# Side-chain substitutions in a minibinder against a Bacteroides DUF1573 protein

The binder covered a surface of strands and loops on its target, a DUF1573 domain-containing protein from Bacteroides. Leucine, isoleucine and valine gave this surface a hydrophobic patch, while the loops also presented lysines, an aspartate, a histidine and a proline.

Target sequence: MQNTKTSDICFTDTLHNFGTIPLSQPIDSFDFKFTNCGQKKLVILGVEVSCRCTKVYYSHAPIEPDKESFIRVIYDARGHQPEYFNKSIKVISNAKKDIVTLKISGNLQ

Starting minibinder, 70 residues: HERQFVLYMSAKYKDDIIEILYDFALENGPVIATLNVRYPKFIEKLKKRFEKVGGKLRITLLEEEKLPPQ

Predicted structure:
Amino acid sequence: MQNTKTSDICFTDTLHNFGTIPLSQPIDSFDFKFTNCGQKKLVILGVEVSCRCTKVYYSHAPIEPDKESFIRVIYDARGHQPEYFNKSIKVISNAKKDIVTLKISGNLQ
Amino acid sequence: HERQFVLYMSAKYKDDIIEILYDFALENGPVIATLNVRYPKFIEKLKKRFEKVGGKLRITLLEEEKLPPQ
Repeated sequence: MQNTKTSDICFTDTLHNFGTIPLSQPIDSFDFKFTNCGQKKLVILGVEVSCRCTKVYYSHAPIEPDKESFIRVIYDARGHQPEYFNKSIKVISNAKKDIVTLKISGNLQ
Repeated sequence: HERQFVLYMSAKYKDDIIEILYDFALENGPVIATLNVRYPKFIEKLKKRFEKVGGKLRITLLEEEKLPPQ
């Protein structure tokens, strides 16, 4: 029997494809839902993004076991040229799996 | 290499965050926490919690304009 309880993070999805995002409105968002699937409080300690076109929002409150929250990711490409994109977001937490990589993709045209 | 992240805080959760960060640092090695706040009482408590493991924590401060929304 393990005598150490852990916090853990379980994402419903870790990949999101925005599809086509029009240049006329080059902003879109997606919420990556997760639960604390562990036994101790979970806190998102920080995030790292691959592009400053990716803005990330999340609750800073501890999340109790079996409760859910989300990482809101906003792709904001105002001023960008047409492109296919694939951006990563590293989510750092006190979970046993302490780094989870989320990815957004799409076609800006 | 040590874990580095920007920690965004409210006063409401400071004690929970301190214990979570302490346990994280013991499990995963040294932490560089960039704090969003001029919150002297939180910083004082955090430093006190780490005083016997001082090499496990380093604190820096972030300019307020870079805070994510709550």

All structures were generated computationally, and the effects on binding were predicted from them rather than measured.

In the starting model, the binder's first strand laid F5 and L7 against target L45, and R3 paired with target D98. In the following loop, Y8 met target H60 and Y13 rested on target A61 and P62. The first helix set I17, I20 and F24 across target V43, L45 and N94, while its D16 formed a salt bridge with target K41.

Each round altered the parent sequence, meaning the best design so far, and was judged against it.

## Round 1: F5→Y + F24→V

Strand residue F5 lay against target L45 and I92, and helix residue F24 against target L45 and N94. The pair was computed to be unfavorable, and no reliable pose emerged. Either an added hydroxyl or a lost ring may have impaired the hydrophobic packing.

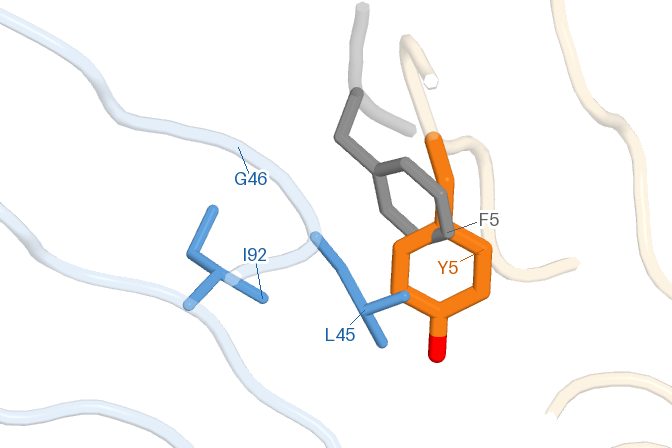
F5→Y beside target L45, G46 and I92, with the old side chain gray, the new one orange and target residues blue. Each close-up shows one of several predicted models, with close polar atoms joined by dashes; the discussion ignores those that don't recur across predictions.

## Round 2: V6→L + D23→G

V6, in the strand, grazed target L45, G46 and Y58, while D23, in the helix, brushed target K40. This combination was computed to be strongly unfavorable, and the binder's placement became uncertain. Such light contacts explained little, although flexible glycine may have destabilized the helix.

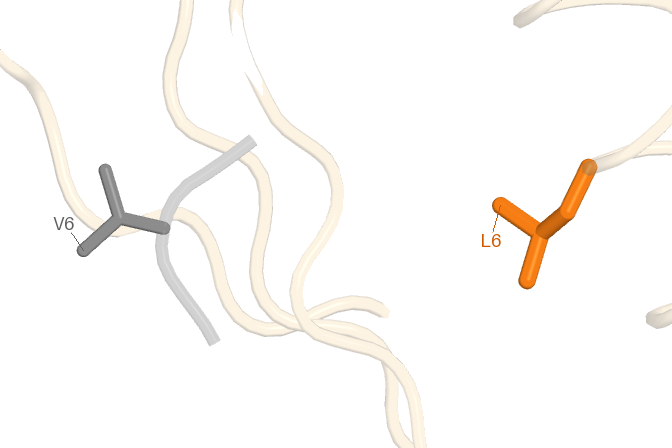
V6→L, with the variant overlaid on the parent's pose and no target residue near enough to draw.

## Round 3: Y8→W + I17→V

Loop residue Y8 leaned on target H60 and hydrogen-bonded to its backbone, and helix residue I17 touched target V43. The computed effect was unfavorable. No dependable pose showed whether the bulkier tryptophan or the shorter valine was responsible.

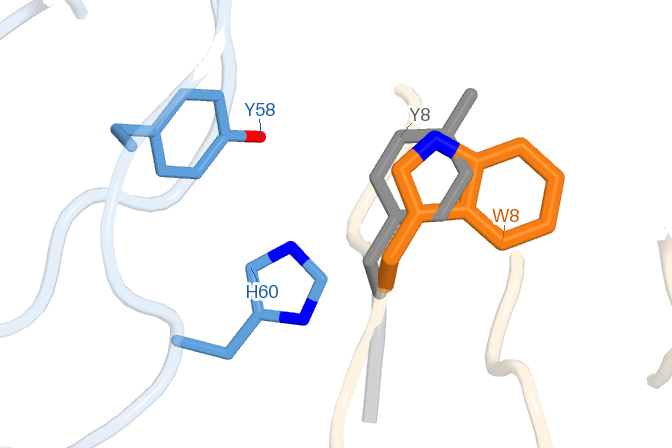
Y8→W beside target Y58 and H60.

## Round 4: R3→G + L7→M

In the strand, R3 made a salt bridge with target D98, and L7 rested on target L45. Replacing both was computed to be unfavorable and left the binding mode unresolved. Glycine has no charge and suits strands poorly, a plausible cost, though methionine may also have contributed.

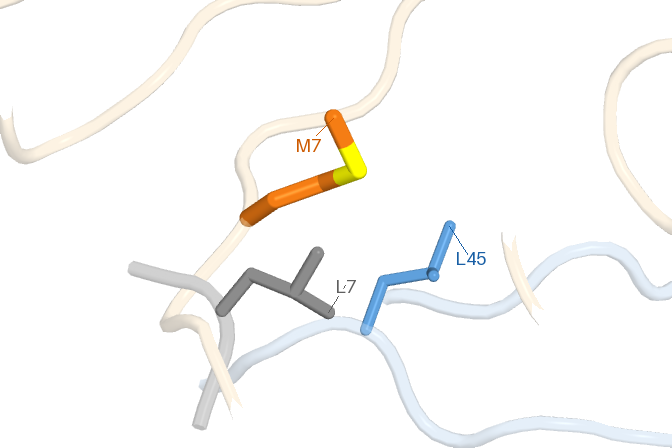
L7→M next to target L45.

## Round 5: I17→K

I17 extended from the helix onto target V43. This single substitution was computed to be strongly unfavorable, with no trustworthy pose. Lysine probably brought a charge into a nonpolar contact that could not compensate for stripping away its water.

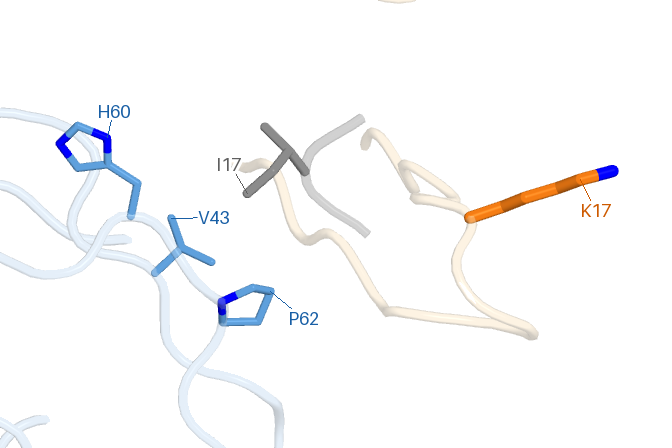
I17→K near target V43, H60 and P62, with the variant overlaid on the parent's pose.

## Round 6: N28→K

Helix residue N28 only just reached target D98. Lysine here was computed to be favorable, and the variant became the parent sequence. K28 lay against target D98, formed a salt bridge with it and hydrogen-bonded to the backbone of target K96. Its length and positive charge likely engaged a loop that asparagine could scarcely use.

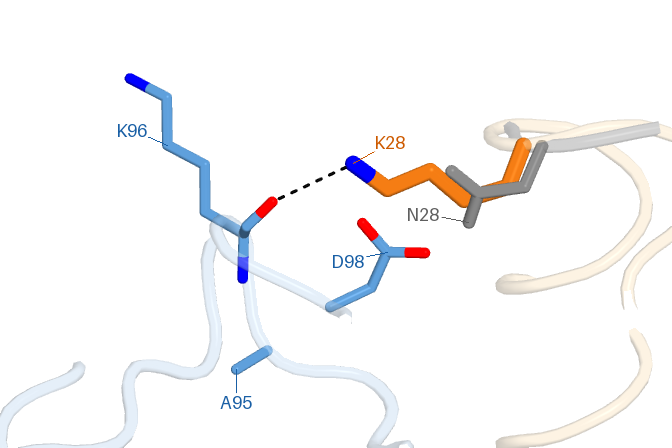
N28→K beside target A95, K96 and D98.

## Round 7: L7→F

In the new parent sequence, strand residue L7 made only glancing contact with target L45. Phenylalanine was computed to be highly unfavorable, and the binder could not be placed with confidence. The rigid ring may have been too large, since a light contact need not mean spare room.

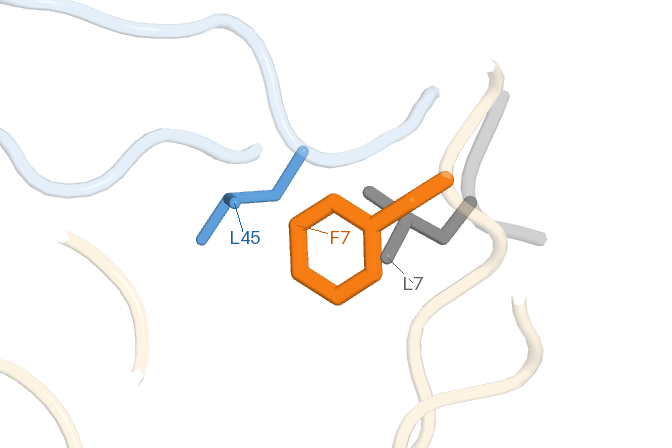
L7→F next to target L45.

## Round 8: M9→R + K28→E

Loop residue M9 had no consistent target contact, whereas K28 engaged target D98 and the backbone of target K96. Together, the substitutions were computed to be strongly unfavorable, and the pose was uncertain. Glutamate would be expected to repel the aspartate, but the arginine's share could not be separated.

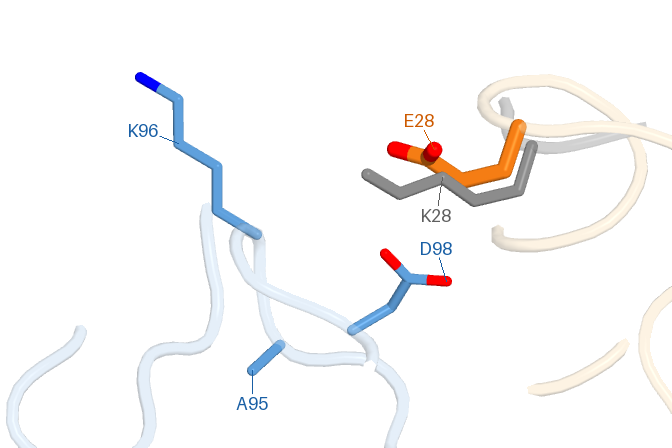
K28→E near target A95, K96 and D98, with the variant overlaid on the parent's pose.

## Round 9: V6→T + K56→R

V6 skimmed target L45, G46 and Y58, and loop residue K56 made no lasting contact. The pair was computed to be favorable, and both substitutions were carried forward. T6 kept the same light contacts and R56 gained none, so the interface did not explain the result. Threonine does retain valine's strand-friendly branching, but neither substitution could be credited alone.

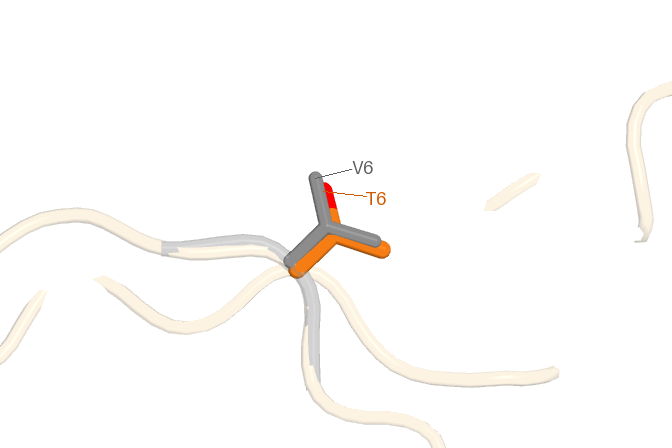
V6→T, with no target residue near enough to draw.

## Round 10: Y8→W + L21→I

Y8 rested on target H60, and helix residue L21 grazed target L45. The computed outcome was strongly unfavorable. W8 stayed on the histidine and I21 settled against target L45, but F24 lost contact with target D98, and K28 lost its hydrogen bond to target K96. The new shapes may have shifted the helix away from that target loop.

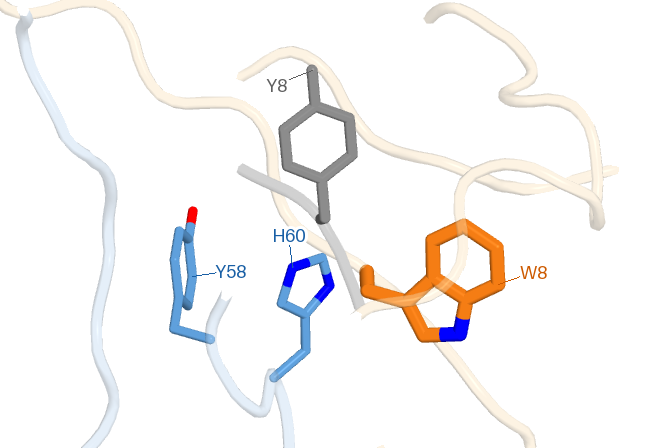
Y8→W alongside target Y58 and H60.

## Round 11: H1→G + F24→Y

H1, at the binder's N-terminus, had no regular target partner, while F24 now touched target L45, S93, N94 and D98. This variant was computed to be favorable and replaced the parent sequence.

Y24 kept the packing against target L45, N94 and D98 and added a hydrogen bond to that aspartate. R3 gained contact with target I99, and G1 remained unengaged. Tyrosine's hydroxyl offered the likeliest explanation, adding a polar bond without sacrificing the ring, although it was not tested alone.

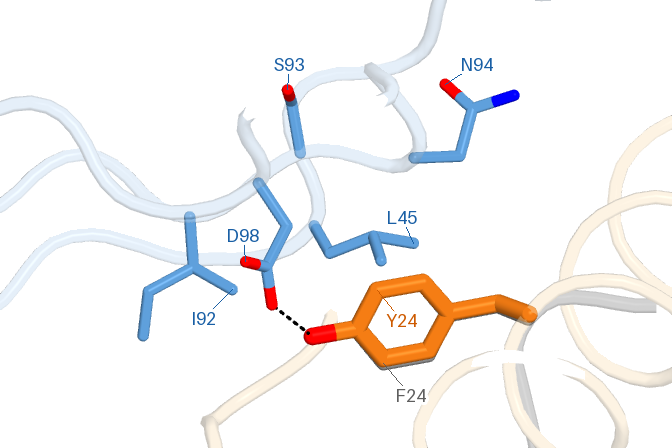
F24→Y among target L45, I92, S93, N94 and D98.

## Round 12: R3→S + Y8→W

R3 paired with target D98 and lay against target I99, while Y8 touched target H60. Changing both was computed to be strongly unfavorable. W8 kept its packing and hydrogen-bonded to the histidine's backbone, but S3 had no stable contact and Y24 lost target N94. Losing the arginine's charge and reach may have outweighed the new bond.

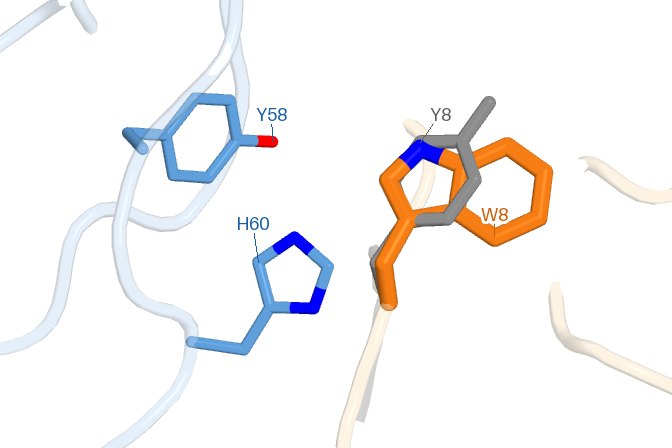
Y8→W near target Y58 and H60.

## Round 13: Y39→N + V53→K

Neither Y39 nor V53, both in binder loops, had a persistent target contact. Their replacement was computed to be highly unfavorable. The new residues had none either, leaving the result unexplained by contacts. Exchanging hydrophobic bulk for polar groups may have disturbed the binder's own fold.

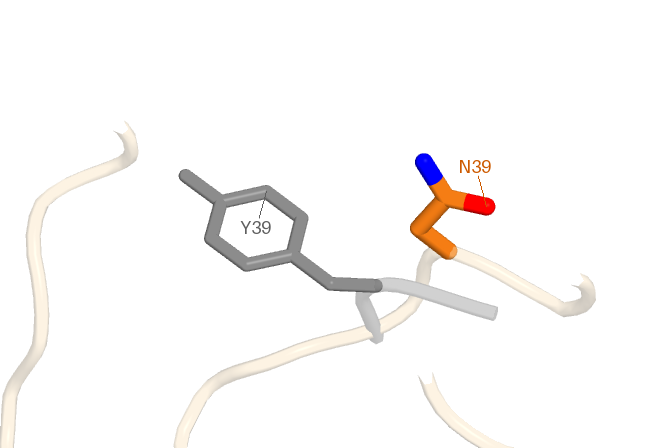
Y39→N, with the parent binder overlaid on the new pose and no target residue near enough to draw.

## Round 14: Y8→P + M9→L

Y8 lay against target H60, while its loop neighbor M9 lacked a steady target partner. The double substitution was computed to be unfavorable. P8 still touched the histidine, L9 remained unengaged and I17 gained contact with target P62. Proline may have been a poor replacement for a broad aromatic ring.

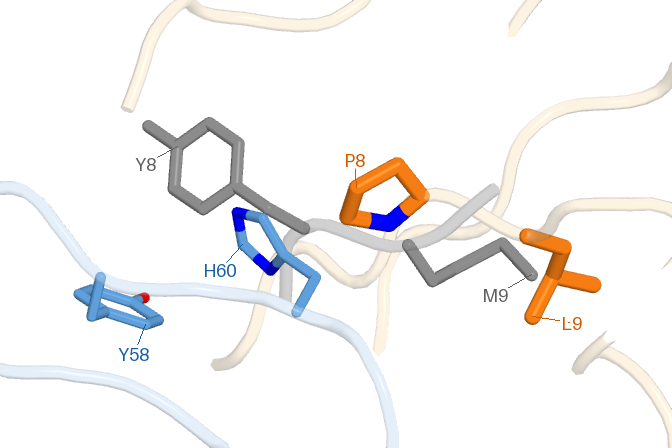
Y8→P + M9→L beside target Y58 and H60.

## Round 15: Q4→V + Y13→F

Strand residue Q4 brushed target E48 and I92, and loop residue Y13 sat on target A61 and P62. The result was computed to be strongly unfavorable. V4 and F13 kept those same contacts, which gave no explanation. Each substitution removed a polar group, and either loss could have mattered.

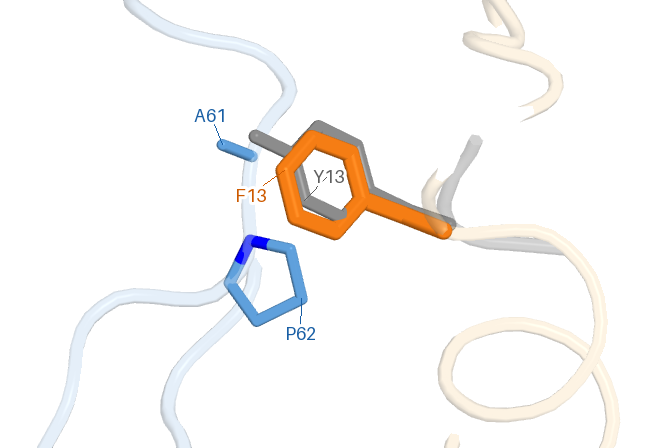
Y13→F next to target A61 and P62.

## Round 16: L21→V + Y24→R

L21 lightly touched target L45, while Y24 covered target L45, N94 and D98 and hydrogen-bonded to the last. These helix substitutions were computed to be strongly unfavorable, and no reliable pose was found. Although arginine can pair with aspartate, it probably could not reproduce the ring's packing. Valine's weak preference for helices may have added to the cost.

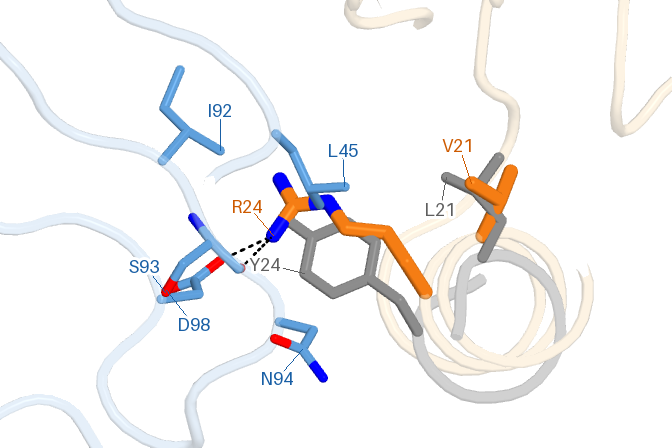
L21→V + Y24→R among target L45, I92, S93, N94 and D98.

## Round 17: Q4→E + Y8→P

Q4 skimmed target E48 and I92, and Y8 leaned on target H60. The computed effect was highly unfavorable. E4 had no consistent contact, P8 stayed on the histidine and Y24 lost target N94. Repulsion from target E48 was a possible cause, as was the proline.

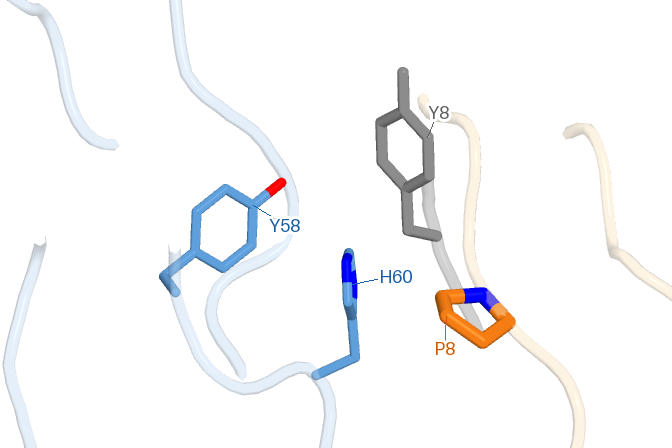
Y8→P near target Y58 and H60.

## Round 18: Y8→I + Y24→Q

Y8 met target H60, while Y24 spanned target L45, N94 and D98. Replacing both tyrosines was computed to be strongly unfavorable and left the binder's position uncertain. The loss of aromatic packing at either or both sites was a plausible reason.

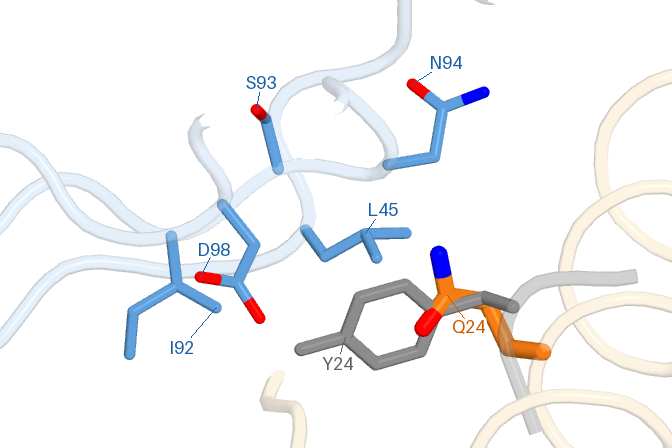
Y24→Q among target L45, I92, S93, N94 and D98.

## Round 19: Y8→P

The loop's Y8 rested against target H60. Proline alone was computed to be strongly unfavorable. P8 kept that contact, but R3 moved from target D98 and I99 to a salt bridge with target E48 and packing against target I92. Y24 also lost target N94.

Proline's constrained backbone may have shifted the adjoining strand. The milder result in round 14 suggested that M9→L had partly offset the cost.

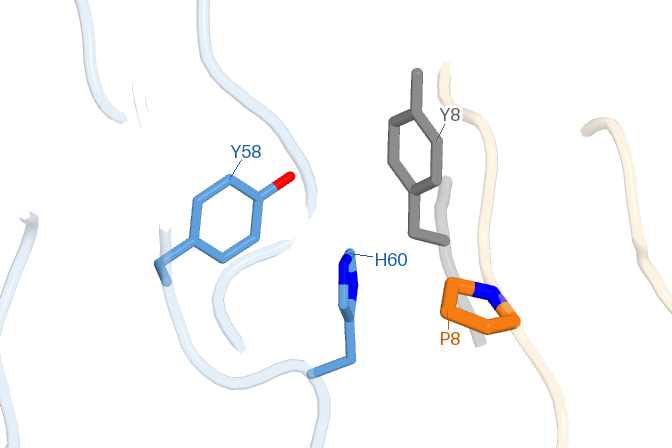
Y8→P alongside target Y58 and H60.

## The final design

The best design came from round 11 and carried H1→G + V6→T + F24→Y + N28→K + K56→R. It was computed to be far more favorable than the start, and its interface was predicted with confidence.

Final sequence: GERQFTLYMSAKYKDDIIEILYDYALEKGPVIATLNVRYPKFIEKLKKRFEKVGGRLRITLLEEEKLPPQ

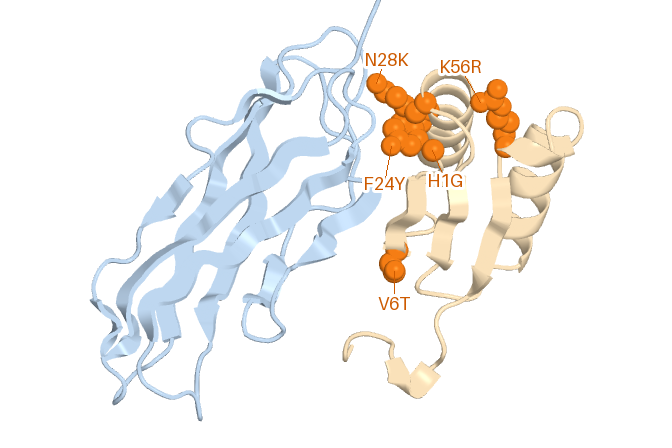
The final complex, with the target pale blue, the binder pale orange and side chains that differ from the start as orange spheres.

## What the predictions favored on this target

The predictions favored hydrophobic cover for target V43, L45 and I92, supplied by binder F5, L7, I17, I20 and the ring of Y24. Binder Y8 and Y13 laid aromatic rings on the target's H60–P62 loop, and the acidic D16 paired with target K41.

Around target D98, they favored positive charges and hydrogen-bond donors. In the final model, binder R3 made the salt bridge and Y24 the hydrogen bond, while K28 lay against the aspartate and bonded to the backbone of target K96.

The clearest choices to avoid, each tested alone, were lysine at binder position 17, phenylalanine at 7 and proline at 8. Paired substitutions argued less directly against tryptophan at 8, an acidic residue at 28, and removing R3 or the ring at 24. Even positions outside the interface were not always free to change. Overall, the predictions favored preserving the hydrophobic and aromatic contacts while adding polar partners for the target's K96–D98 loop.